Side-chain changes in a nanobody directed at a Porphyromonas TnpC family protein

The starting design was a 112-residue nanobody, modelled against a TnpC family protein from a Porphyromonas mobilizable transposon. All structures and binding effects described here were computed, and none was measured. Residues are numbered sequentially along each chain, without an antibody numbering scheme.

Target sequence: MAPKSIEPEFIQEIRVNQQRKQSDKSKEKLEIAISYTQHEFAPYVSDDDLKELCQHITAYSEGNILQNPQPVRVVKLTSLDLYHFGWNIWKHFSIGKQDEVALFLKLVFAEALKDVEPDTIKSHLKDEEQKGLIKIQKRLLE

Starting nanobody: EVQLVESGGGLVQAGGSLRLSCVASGITEPLITIAWYRQPPGNERDWVATIGIFMTLYADSVKGRFTVSRDNAKNTLYLQMNSLEPEDTATYYCWDRKRRIWGQGTLVTVSS

The nanobody lay along a helical stretch of the target, from R20 to H39. Its framework residues Y37, W47, D60 and S61 met the first half of this stretch, with D60 forming a salt bridge to target K27. In CDR2, T50 and L57 contacted target E31, while F54 reached target D47, L50 and K51. CDR1 touched target H39, and CDR3 contacted E31, I32, H39 and the C-terminal tail of the target. Each variant was made from the best design so far, the incumbent, and compared with it.

Once Y58E was in the sequence, predicted affinity was higher. The CDR2 tyrosine had only grazed target K27, whereas the glutamate hydrogen-bonded to it through its own backbone. Binder T33 also gained packing on target S35, and binder I53 a backbone hydrogen bond to target Q38. An acidic residue may suit the neighbourhood of a lysine, but no salt bridge appeared, so better seating of the loop is an equally plausible cause. This variant became the incumbent.

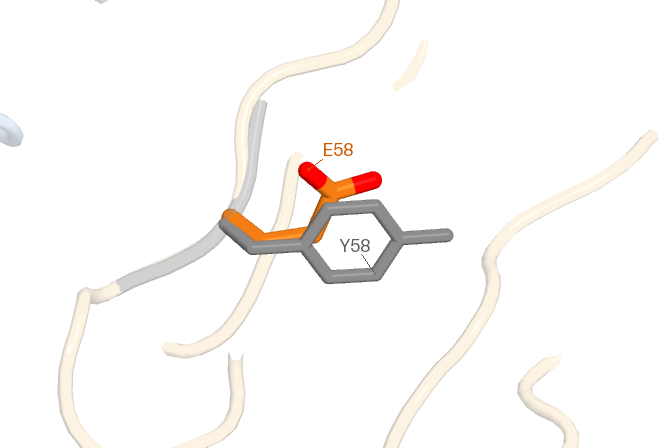
The Y58E change, with no target residue near enough to be drawn; in the close-ups the old side chain is gray, the new one orange and target residues blue. Each close-up shows one of several predicted models, with close polar atoms joined by dashes; the text goes by what most predictions agree on, which may be fewer bonds.

Following K98W, the modelled complex was less stable. The CDR3 lysine had packed against target H39, and tryptophan kept that contact while adding target L141. The contacts do not explain the decline, although so large a ring may have been awkward to accommodate. Lysine was retained.

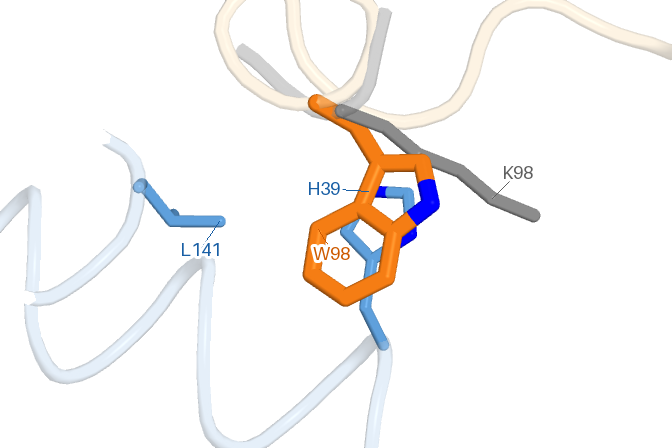
K98W beside target H39 and L141.

Under K98F, predicted affinity held roughly steady. Phenylalanine extended the lysine's contact with H39 to target S35 and L141, but binder I32 and T33 lost their hold on H39, and T33 also left S35. Gains in CDR3 may have been offset by losses in CDR1, and the incumbent stood.

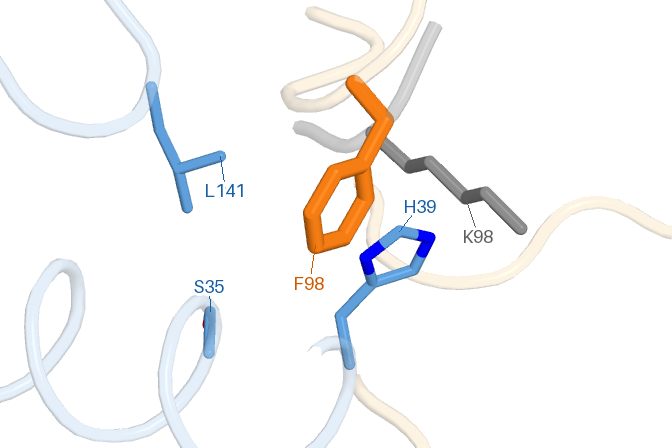
K98F with target S35, H39 and L141.

When the binder carried F54M, its computed affinity was essentially unchanged. Like phenylalanine, methionine packed on target L50 and K51, and it added D47, while binder T33 slipped off target S35. A flexible hydrophobic chain apparently served this CDR2 position about as well as a ring. The change was not adopted.

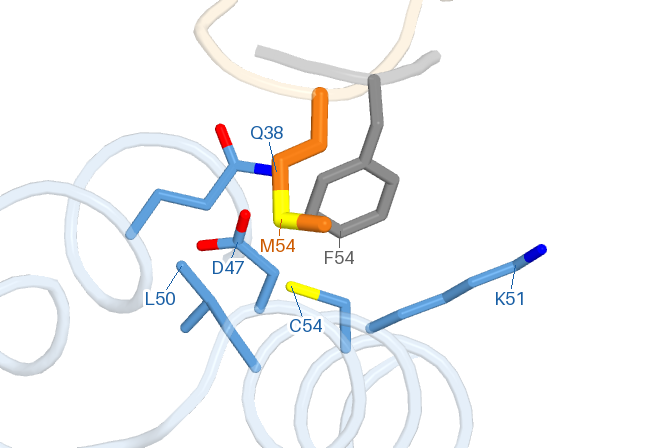
F54M among target Q38, D47, L50, K51 and C54.

The binder with F54Y and E58Y was predicted to bind far less avidly than the incumbent. Y54 kept the packing on target L50 and K51 and added packing and a hydrogen bond at D47. Restoring Y58, however, removed the backbone bond to target K27. The binder also lost the backbone bonds from I53 to target Q38 and from S61 to target D24, and T33's packing on S35. Reversing a favourable change probably contributed, but a cost from Y54 cannot be excluded. Neither change was kept.

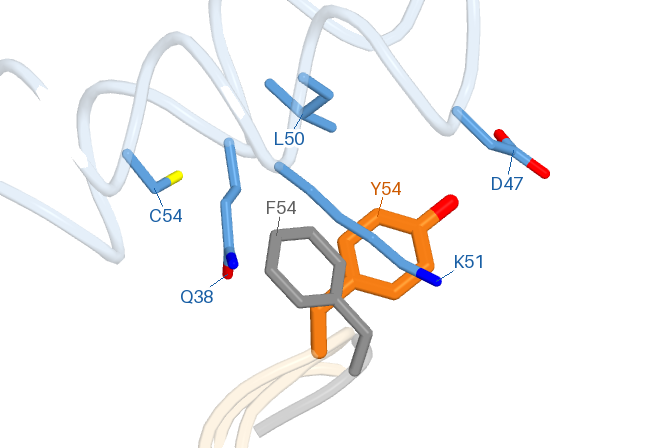
F54Y with target Q38, D47, L50, K51 and C54.

Once R97T was introduced, predicted affinity was much lower, and the binder could no longer be placed with confidence. The CDR3 arginine had formed a salt bridge with target E31 and packed on target E31, I32 and L141. A short, neutral threonine presumably supplied neither the charge nor the reach, and the variant was discarded.

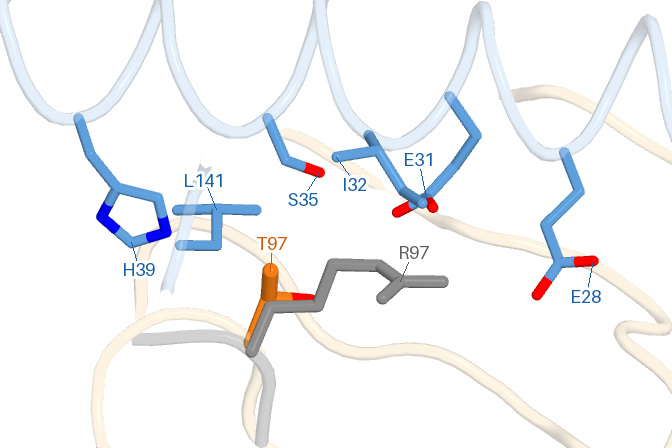
R97T with target E28, E31, I32, S35, H39 and L141.

Following R97K, the complex was computed to be less stable. Lysine preserved the salt bridge to target E31, but traded the packing on target I32 and L141 for S35 and E142, bonding to the backbone of the latter. Binder T33, Y37 and K98 each lost packing as well. Positive charge alone thus seemed insufficient, suggesting that arginine's length and flat guanidinium group also mattered. Arginine stayed.

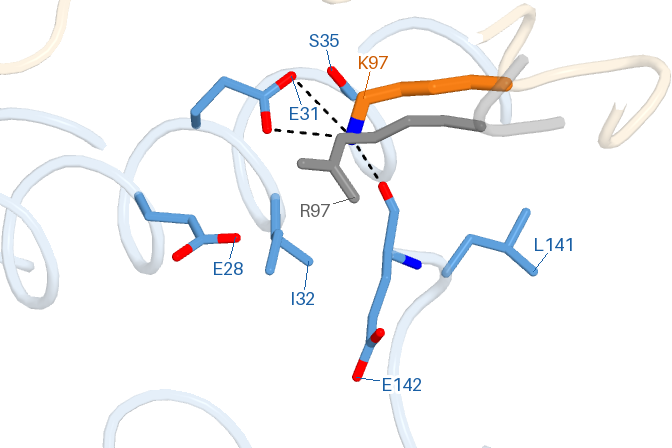
R97K with target E28, E31, I32, S35, L141 and E142.

Under K98L, predicted affinity stayed about level. Leucine kept the contact with target H39 and added L141, while binder T33 lost its packing on target S35 and binder I53 its bond to Q38. The lysine's charge appeared dispensable, but reaching L141 again brought no net benefit, and the incumbent was unchanged.

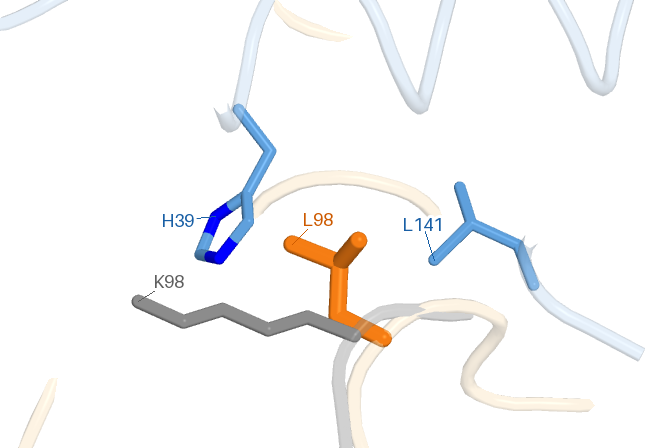
K98L beside target H39 and L141.

With E58D and R97W together, the binder's expected affinity fell sharply. Aspartate maintained the backbone bond to target K27. Tryptophan replaced the salt bridge to target E31 with a hydrogen bond and spread over target I32, S35, Y36, H39, L140 and L141. Binder Y37 and W95 gained contacts with the tail, while T33, I53 and K98 lost theirs along the helix. Loss of the salt bridge is a likely cause, though the two changes were not separated. The broader contact did not rescue the pair, which was dropped.

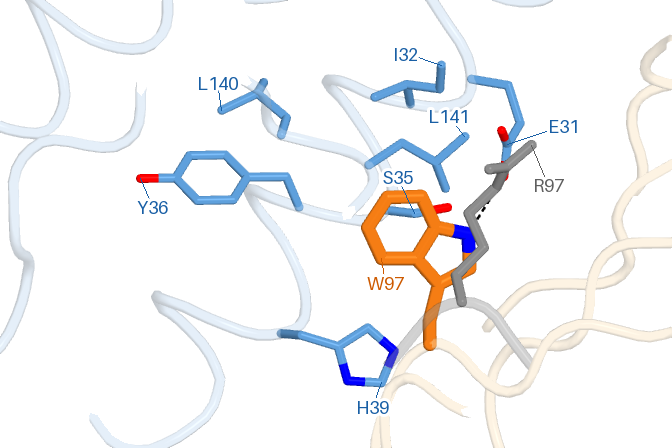
R97W among target E31, I32, S35, Y36, H39, L140 and L141.

The binder with I32N and K98Q was expected to bind less avidly than the incumbent. Its CDR1 isoleucine had packed on target H39, whereas asparagine found no consistent partner. Glutamine touched H39 as lysine had. Binder W95 gained target E142, but the T33 contact with S35 and the I53 bond to Q38 disappeared. Less nonpolar surface around the histidine may explain the result, although neither change can be blamed alone. Both were set aside.

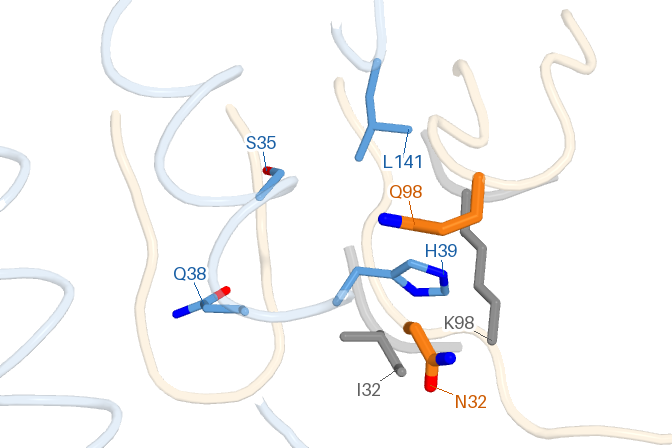
K98Q and I32N with target S35, Q38, H39 and L141.

Once T33V was present, predicted affinity was lower. Valine resembles threonine in shape and still packed on target S35, but without a hydroxyl it lost the hydrogen bond to target H39. That bond probably mattered here; its loss had been tolerated under K98F, perhaps because the phenylalanine compensated. Threonine was retained.

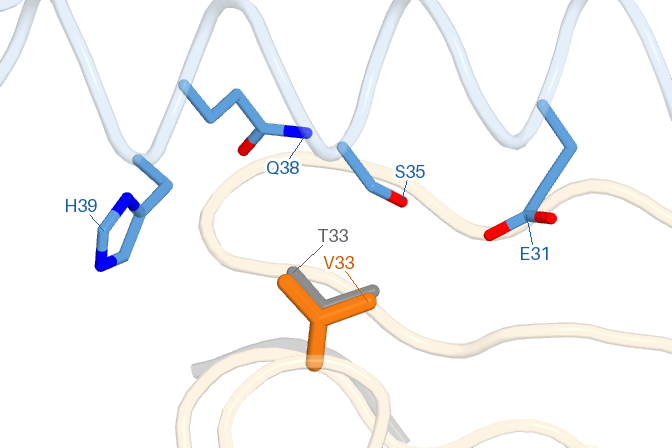
T33V with target E31, S35, Q38 and H39.

Following G52L and K98F, the modelled complex was more stable. The CDR2 glycine had barely reached target Q38, whereas leucine packed on target I34 and S35. F98 again covered target S35, H39 and L141. Binder I32 and T33 lost their contacts with H39, and S61 its packing on target R20. Since K98F alone had been neutral in the same incumbent, the gain probably came from leucine filling space against the helix, either independently or in concert with F98. Both changes were carried forward.

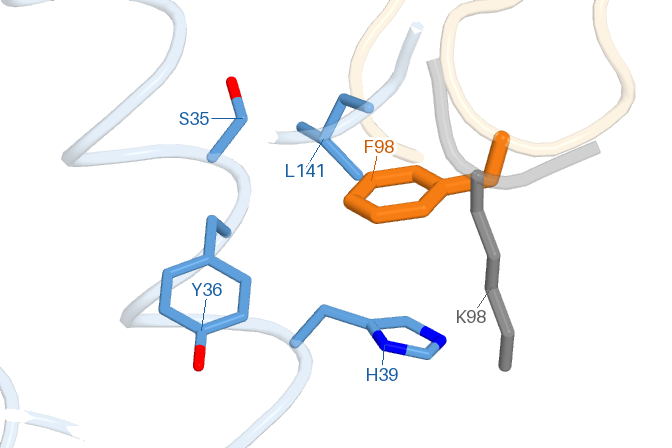
K98F with target S35, Y36, H39 and L141.

Under L57N, predicted affinity went down steeply, and no reliable binding pose was obtained. The CDR2 leucine had packed against target E31. Although glutamate is charged, its methylene groups offer a nonpolar surface, which the polar asparagine may have covered poorly; the leucine may also have supported its own loop. The variant was rejected.

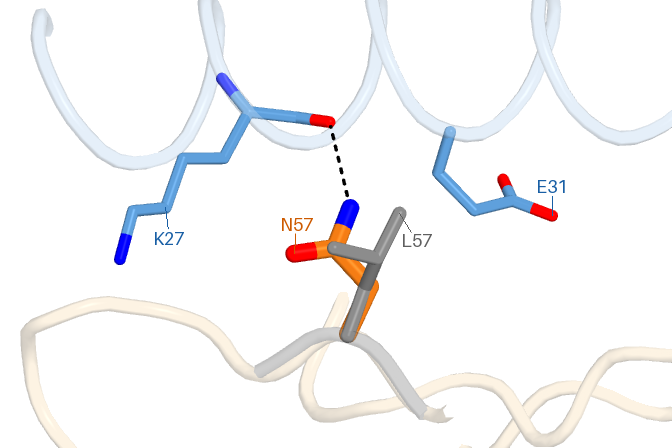
L57N beside target K27 and E31.

When the binder carried R100K, its computed affinity hardly moved. In the incumbent, this CDR3 arginine packed on the target's terminal E142 and hydrogen-bonded to its backbone, and lysine did both. Unlike position 97, this site apparently accepted either basic residue. The incumbent kept its arginine.

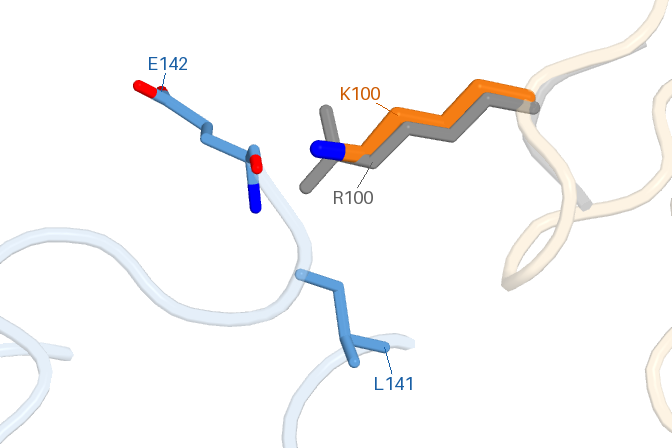
R100K beside target L141 and E142.

The binder with T33Y was predicted to bind more avidly than the incumbent. By this stage the threonine only brushed target E31 and S35. Tyrosine packed on target S35, Q38 and H39 and hydrogen-bonded to the backbone of H39. Binder L57 gained target I34 and S61 regained R20, while F54 lost D47. The longer side chain plausibly bridged a gap while supplying the hydroxyl that valine had lacked. This variant became the incumbent.

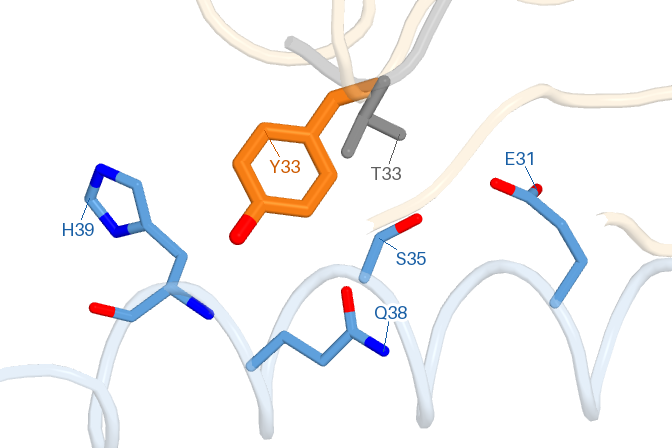
T33Y with target E31, S35, Q38 and H39.

Once A59L was in the sequence, predicted affinity was far lower. Leucine packed on target D24 just as the CDR2 alanine had, but the neighbouring D60 and S61 lost their backbone bonds to D24, and S61 lost target R20. The larger side chain probably held this segment away from the helix. Alanine was retained.

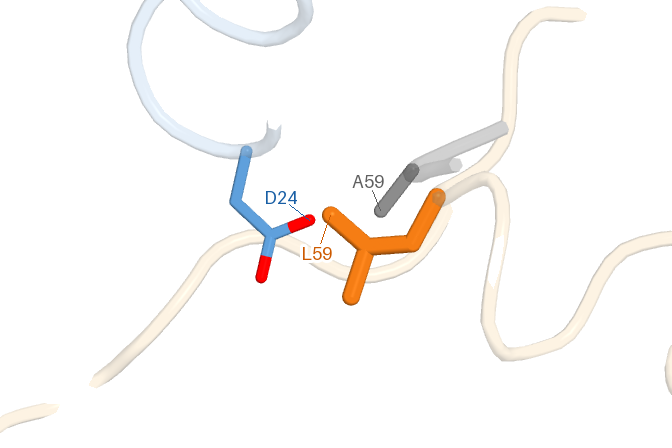
A59L beside target D24.

The best design overall combined T33Y, G52L, Y58E and K98F. It was predicted to bind far better than the starting nanobody, and its interface was modelled with confidence.

Final nanobody: EVQLVESGGGLVQAGGSLRLSCVASGITEPLIYIAWYRQPPGNERDWVATILIFMTLEADSVKGRFTVSRDNAKNTLYLQMNSLEPEDTATYYCWDRFRRIWGQGTLVTVSS

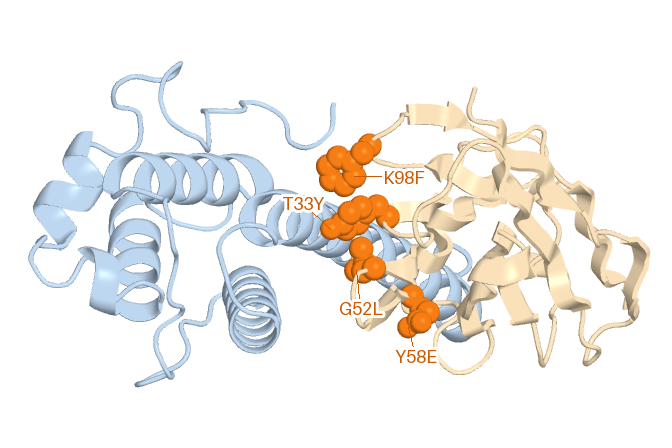
The whole final complex, with the target pale blue, the binder pale orange and the side chains that differ from the start as orange spheres.

Taken together, the predictions favoured a binder that followed the target helix closely and surrounded its E31. They called for arginine at binder position 97, combining a salt bridge with packing, and for leucine over asparagine at 57. Towards target D24 and K27 they favoured glutamate over tyrosine at 58 and a small residue at 59, leaving D60 and S61 close enough for hydrogen bonding. Binder Y37, W47 and T50 also contacted the helix in both the starting and final designs, but were never varied.

Around target I34 to H39, the predictions favoured added bulk in particular places: tyrosine at binder position 33, and leucine at 52 in the company of F98. Other positions were more permissive, with phenylalanine or methionine at 54, lysine, leucine or phenylalanine at 98, and arginine or lysine at 100 performing similarly. They argued against replacing R97, placing a small polar residue at 57, enlarging A59, removing the hydroxyl at 33 or putting tryptophan at 98. Extra contacts with the target's tail were not in themselves a sign of stronger predicted binding.